# Tuning a nanobody against RusA

The target is RusA from Kushneria konosiri, an endodeoxyribonuclease of a family that cuts four-way DNA junctions. The site under study is a patch of its β-strands and neighboring loops, approached by a 120-residue nanobody.

Target sequence: MEAPAREGGPMITLSMPYPPSTNRLWRSARTNGKTKVLSSDEAKRFYSHAAVAIAEQGARGRKLAGPIEMTVTLYPRNRAKFDIDNRLKSLLDAFTKSAVWIDDSQVQRITVERAEEIVKEGRCIVTISTIGERS

Starting nanobody: QVQLVETGGGLVQAGGSLRLSCAASGNISGILLRGWFRQAPGKQRELVAAINVNGTTYYADSVKGRFTISRDNTKGSVYLQMNSLKPEDTAVYYCAAGVAFITVSDVAYWGRGTQVTVSS

Predicted structure:
């Protein structure tokens, strides 16, 4: 059975920097004699680059409303094994921070796949679309 | 700079079929979304179908089940197969490229358009 075109609203596809895994979002540091948990340098770099990419591609501030489906293709930077799903948090946070949608609770379906192609520094391709017509 | 050229438009009887082709030339790096818009006289230009670099597609409700978008990665061409055509499909069809097809102002590149006329 050939699947027809998926039903949905407007479609946007973005080229995004490679999101860090969840376990690399934080680091420990000492400040005033206390140990604190802070954003890692990798996380800071990602969110900065993501905000620029989202803005340059025209997606900042769109505030897409209603239910959203997201498709993510990850292009890893090497052949090391990794869990395919543990990079979603930083990606969702980046879209929320740039007001691409209103809130990440709008995302009703996520499809994530790992590409076989290796890309220097890694990257991902993200498609965001509304799920069907809703009133 | 990218140039888009449509071919395949024409006159066809209701119930017939046409296949539109869109060739792209120039530096297509940074293009993540290709598709087709149409504009009937006195109407706003509307998105008909789109396809992203990974094969994910979109179709307007009015054409679902009748139109199929596809691409040939080797040639860099995008096609719109239009079956079961109706007089309401009469419009100028424009090839489009960019990263977003939410509004017409989002489209980075347009073709010149090709007329499709469906007679009853």
């Amino acid at each position: 059975m050939e699947a027809p075109a998926r039903e949905g609203g407007p479609m946007i596809t973005l080229s995004m920097p490679y999101p860090p895994s969840t376990n690399r979002l934080w680091r420990s540091a000492r400040t005033n004699g206390k140990t604190k948990v802070l954003s890692s340098d990798e996380a800071k770099r990602f969110y900065s680059h993501a905000a620029v990419a989202i803005a340059e591609q025209g997606a900042r501030g769109r505030k897409l409303a209603g239910p959203i489906e997201m498709t993510v293709t990850l292009y890893p930077r090497n052949r090391a094994k990794f869990d395919i799903d543990n990079r979603l948090k930083s990606l969702l946070d980046a879209f929320t921070k740039s007001a691409v949608w209103i809130d990440d609770s709008q995302v009703q379906r996520i499809t994530v796949e790992r590409a076989e192609e290796i890309v220097k520094e890694g990257r991902c391709i993200v498609t965001i679309s509304t799920i069907g017509e809703r009133s | 700079q990218v140039q888009l050229v449509e071919t395949g438009g024409g006159l066809v009887q209701a119930g017939g079929s046409l296949r539109l082709s869109c060739a792209a030339s120039g530096n297509i790096s940074g293009i993540l979304l290709r598709g087709w818009f149409r504009q009937a006289p006195g109407k706003q230009r509307e998105l008909v179908a789109a396809i992203n670099v990974n094969g994910t597609t979109y179709y307007a409700d009015s054409v679902k089940g009748r139109f199929t978008i596809s691409r040939d990665n080797t040639k860099g061409s995008v096609y719109l197969q239009m079956n079961s055509l109706k007089p309401e499909d009469t419009a100028v069809y424009y090839c489009a490229a960019g990263v977003a097809f939410i509004t017409v102002s989002d489209v980075a590149y347009w073709g010149r358009g090709t007329q499709v006329t469906v007679s009853s």

Numbering runs sequentially along each chain, not by an antibody scheme. Nothing here is measured in a lab: both the structures and the effects of the swaps are computed predictions.

Every swap is in the nanobody. Each mutant is built on and compared with the reference, the best design so far, which is initially the starting nanobody.

## 1. D106S

In CDR3, D106 forms a salt bridge with target R62. With serine here, predicted affinity falls and the reference stays. The mutant cannot be placed reliably on the target, but a likely cause is the loss of the negative charge that complements the arginine.

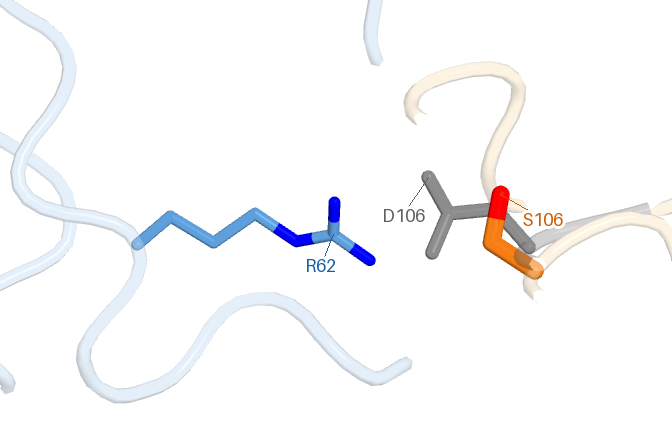
D106S overlaid on the reference near target R62, with the old side chain gray, the new one orange and target residues blue. Dashes in these pictures mark polar contacts in a single prediction; a bond that most other predictions lack is treated as absent in the text.

## 2. Y59F

Y59, in CDR2, has no consistent contact with the target, and this swap removes only its hydroxyl. Predicted affinity is essentially unchanged, so tyrosine stays. The mutant's position is uncertain, though the result suggests that the hydroxyl contributes little.

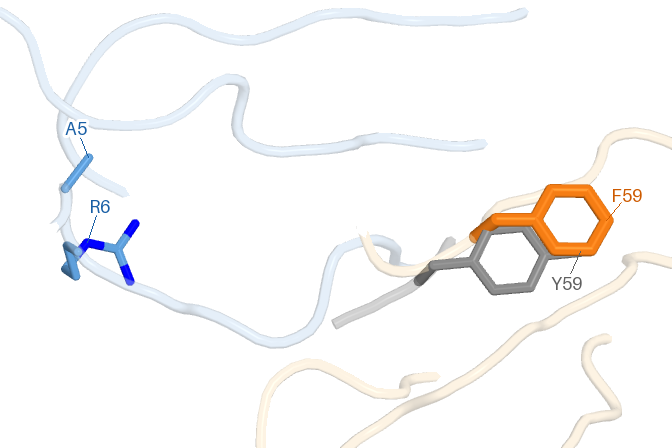
Y59F near target A5 and R6.

## 3. Y59F and D106P

This mutant repeats the swap at the non-contacting Y59 and replaces D106, the partner of target R62, with proline. The calculation disfavors the pair, and neither is kept. No dependable binding geometry emerges. Since Y59F alone is neutral, suspicion falls on D106P, which, like serine, cannot form the salt bridge.

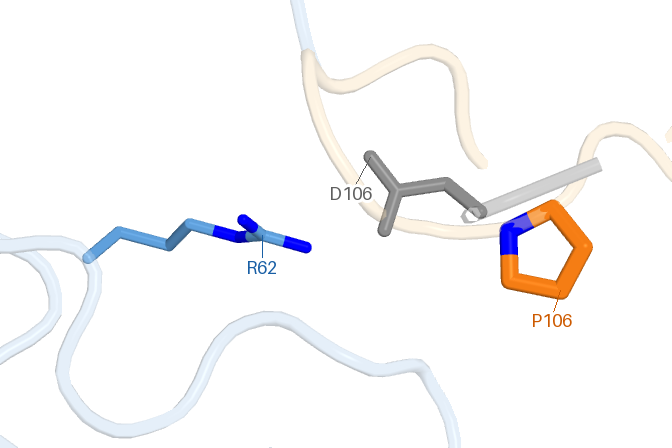
D106P near target R62.

## 4. Y58S and F101G

Y58 of CDR2 rests against target G8 and G9, while F101 of CDR3 makes a backbone-to-backbone hydrogen bond with target M11. Predicted affinity is lower, and both swaps are dropped. The complex is too uncertain to read. Serine offers less surface and glycine may loosen CDR3, but their effects cannot be separated.

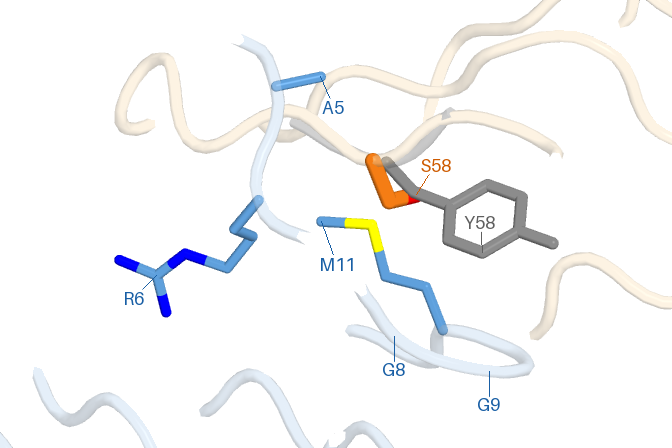
Y58S overlaid on the reference near target G8, G9 and M11.

## 5. T56K

T56, in CDR2, only grazes target M11 and T71. Predicted affinity rises with lysine, and this mutant becomes the reference. K56 forms a salt bridge with target E69, although nanobody I102 loses contact with target R62. The longer side chain probably helps by reaching polar partners that threonine cannot.

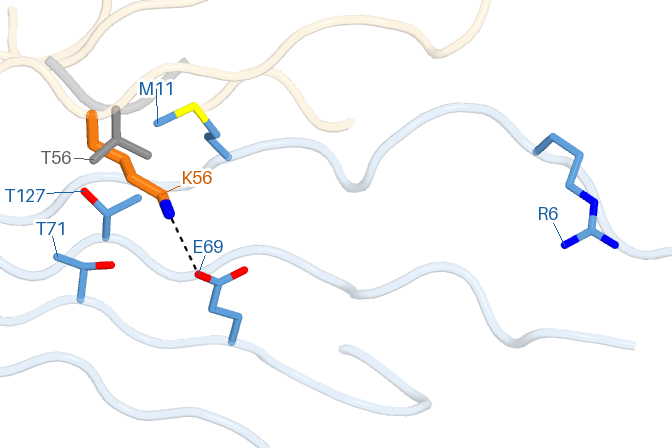
T56K among target M11, E69, T71 and T127.

## 6. A100I

A100, in CDR3, sits against target I12. Isoleucine gives a much higher predicted affinity and is carried forward. I100 still touches target I12 and also reaches target G58, A59 and R62. The branched hydrophobic side chain appears to fill space that alanine leaves empty between the strand and the nearby loop.

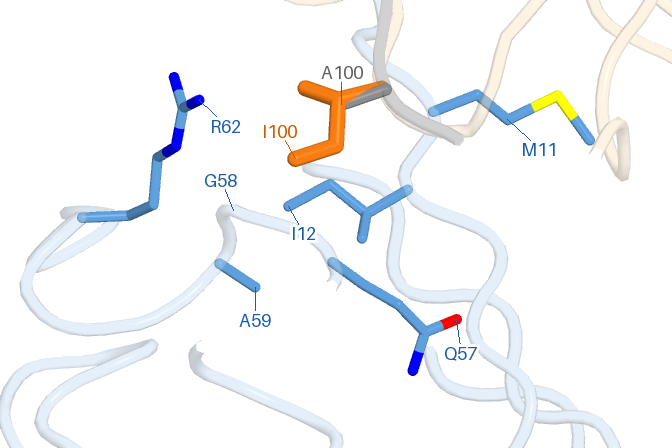
A100I among target I12, G58, A59 and R62.

## 7. K56H

In the reference, K56 lies along target M11, T71 and T127 and pairs with target E69. Histidine leaves predicted affinity about level, so lysine remains. H56 touches target T71 and hydrogen-bonds to target E113. One polar interaction seems to substitute for another, so this particular salt bridge looks replaceable.

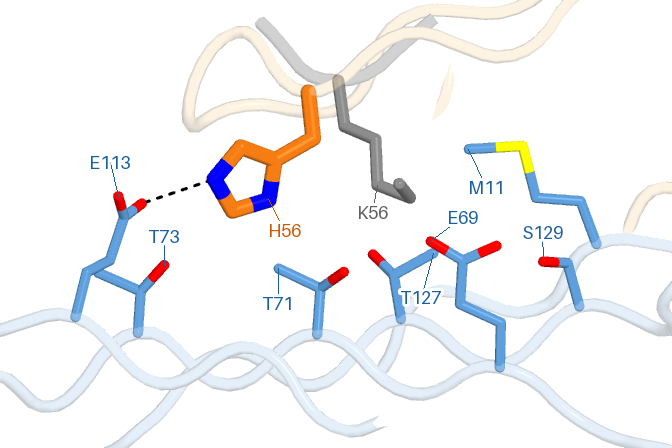
K56H near target E69, T71 and E113.

## 8. F101L

F101 meets target M11 through a backbone hydrogen bond. Leucine is disfavored by the calculation and is not kept. The bond survives, while nanobody L33 gains contact with target I12 and nanobody N54 loses contact with target I125. These shifts do not clearly explain the result; the aromatic ring may help shape CDR3.

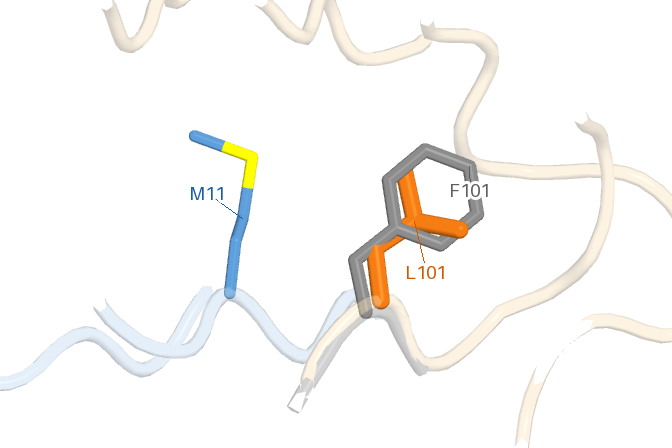
F101L beside target M11.

## 9. Y58W and F101P

Y58 now lies against target G9 and M11, and F101 bonds to the backbone of that same methionine. Predicted affinity falls sharply, leaving the reference in place. The nanobody binds in a different orientation, with W58 against target I125 and P101 making no lasting contact. Proline lacks the amide hydrogen used in strand pairing, a plausible cause, but the bulky tryptophan may also contribute.

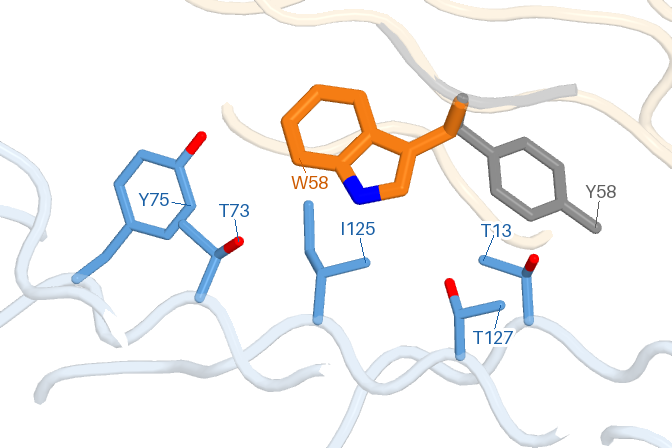
Y58W near target Y75, I125 and T127, with the two binders overlaid.

## 10. Y58N and V104P

Y58 covers target G9 and M11, whereas V104, in CDR3, makes no regular contact. Together the swaps raise predicted affinity, and both enter the reference.

N58 keeps contact with target M11 and hydrogen-bonds to the backbone of target G9; P104 stays off the target. Nanobody L33 gains target I12 and nanobody I102 regains target R62, while nanobody N54 loses target I125. A small amide may suit the exposed backbone of this glycine-rich loop, and proline may stiffen CDR3, but neither swap is tested alone.

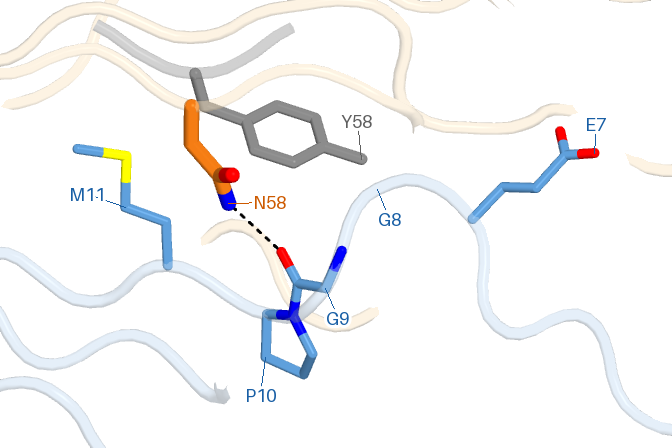
Y58N beside target G9, P10 and M11.

## 11. L32F and T57V

L32, in CDR1, lies across target T13, L14 and S15, and T57, in CDR2, just brushes target M11. Predicted affinity hardly moves, and the reference stands. F32 keeps leucine's contacts and adds target I125, V57 has no steady partner, and nanobody D61 touches target E7. Extra contact evidently need not bring a net gain.

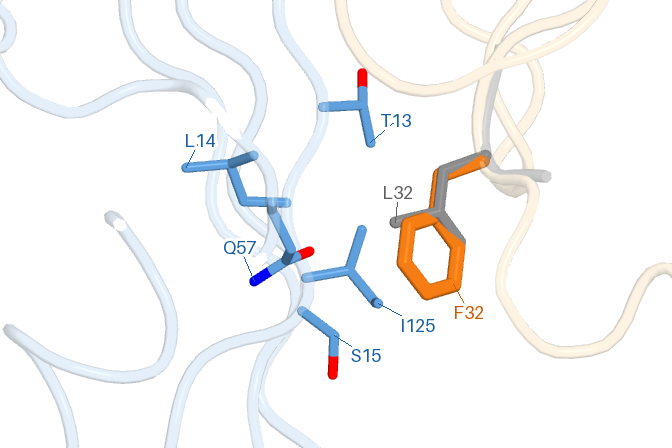
L32F near target T13, L14, S15 and I125.

## 12. N54F and Y59N

N54, in CDR2, hydrogen-bonds to target T73 and Y75, while Y59 has only a glancing contact with target G8. The calculation favors this mutant, which becomes the reference.

F54 lies against target T73, Y75 and I125, and N59 makes a backbone-to-backbone hydrogen bond with target G9. Nanobody L47 now meets target G9 and P10, and nanobody A50 meets target M11. In exchange, nanobody L32 loses target S15, nanobody I102 loses target P10, and nanobody N58 loses its bond to target G9. The ring plausibly suits this partly hydrophobic patch, but the gain belongs to the pair.

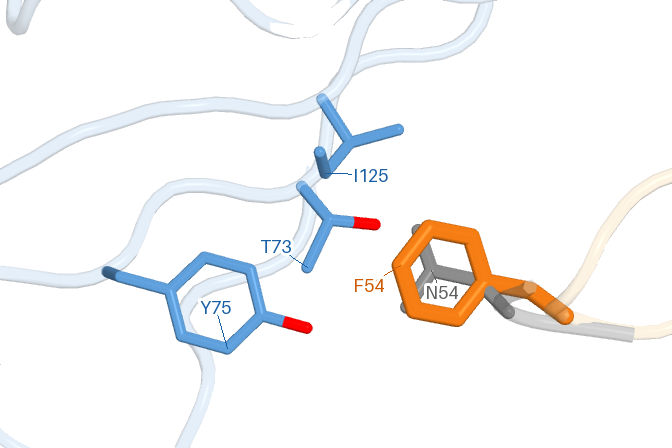
N54F against target T73, Y75 and I125.

## 13. I51P and F54L

I51, in CDR2, skims target M11, and F54 covers target T73, Y75 and I125. Predicted affinity is far lower, and both swaps are discarded. There is no trustworthy model of this complex. Proline could distort the strand leading into CDR2, and leucine lacks the broad aromatic face; either or both may be responsible.

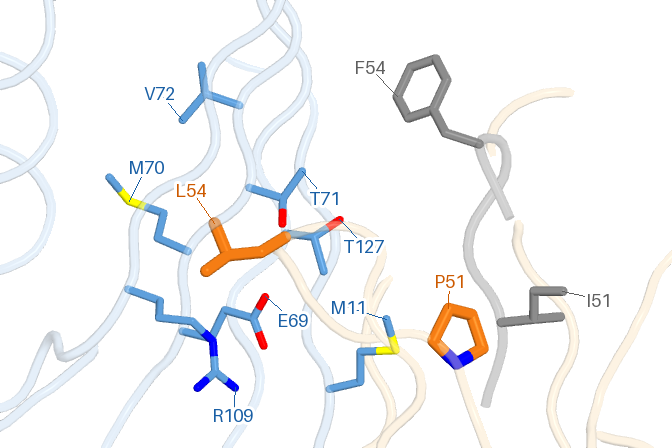
F54L and I51P overlaid on the reference, with target M11, T71 and T127 drawn.

## 14. N52D and K56H

N52, in CDR2, touches target T13 and hydrogen-bonds to target T127, while K56 contacts target M11 and pairs with target E69. Predicted affinity holds roughly steady, so neither swap is adopted. D52 preserves asparagine's interactions and adds target M11, while H56 trades lysine's partners for target T71. Aspartate's similar shape probably explains why it is tolerated.

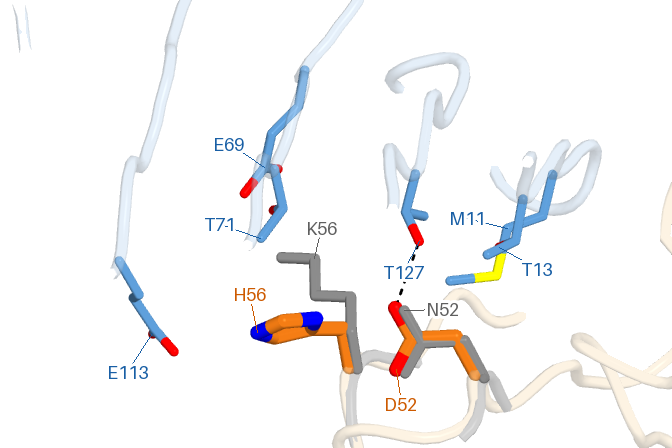
N52D and K56H near target M11, T13, E69, T71 and T127.

## 15. L33V and K56H

L33, in CDR1, spans target M11, I12 and T13, and K56 again starts from its contacts with target M11 and E69. Predicted affinity falls steeply, and the reference is unchanged.

V33 no longer reaches target I12, and H56 touches target T71. Nanobody N59 loses its backbone bond to target G9, though nanobody N58 regains one. Because K56H is tolerated in mutants 7 and 14, the shorter valine is the likelier cause, although it is not tested alone.

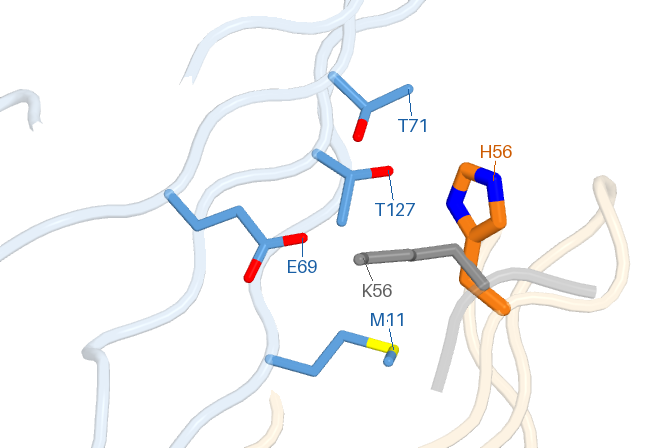
K56H near target M11, E69, T71 and T127.

## The resulting design

The best design is mutant 12, carrying N54F, T56K, Y58N, Y59N, A100I and V104P. Its predicted affinity is far higher than that of the starting nanobody, and its interface is modelled with confidence.

Final nanobody: QVQLVETGGGLVQAGGSLRLSCAASGNISGILLRGWFRQAPGKQRELVAAINVFGKTNNADSVKGRFTISRDNTKGSVYLQMNSLKPEDTAVYYCAAGVIFITPSDVAYWGRGTQVTVSS

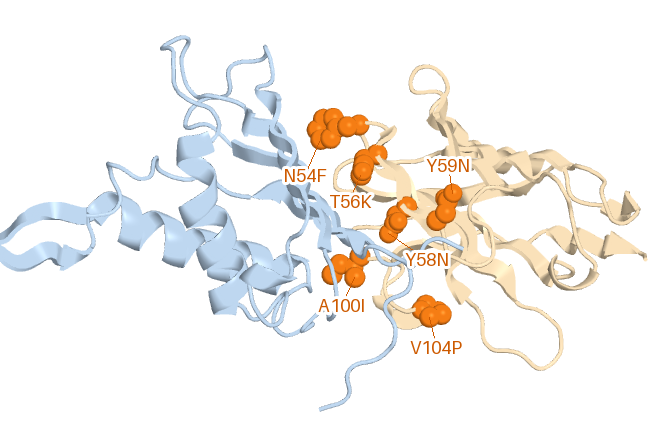
The final complex, with the target pale blue, the nanobody pale orange and side chains that differ from the start as orange spheres.

## What this target wants

The predictions favor a binder built around the target strand from M11 to T13. Nanobody V99 and F101 pair with its backbone, and L32 and L33 lie against it. The clearest single gain is a larger hydrophobic side chain at nanobody position 100, where isoleucine fits among target I12, G58 and A59.

Around this core, the calculations favor an acid at nanobody 106 for target R62, and lysine or histidine at nanobody 56 facing the polar strand surface. Asparagine or aspartate at nanobody 52 can bond to target T127. With support only from paired swaps, they also favor phenylalanine at nanobody 54 against target Y75 and I125, asparagines at nanobody 58 and 59 along the glycine-rich loop, and proline at nanobody 104.

The predictions argue against removing the charge of nanobody D106 or replacing nanobody F101. Shortening nanobody L33, and combining I51P with F54L, are also best avoided.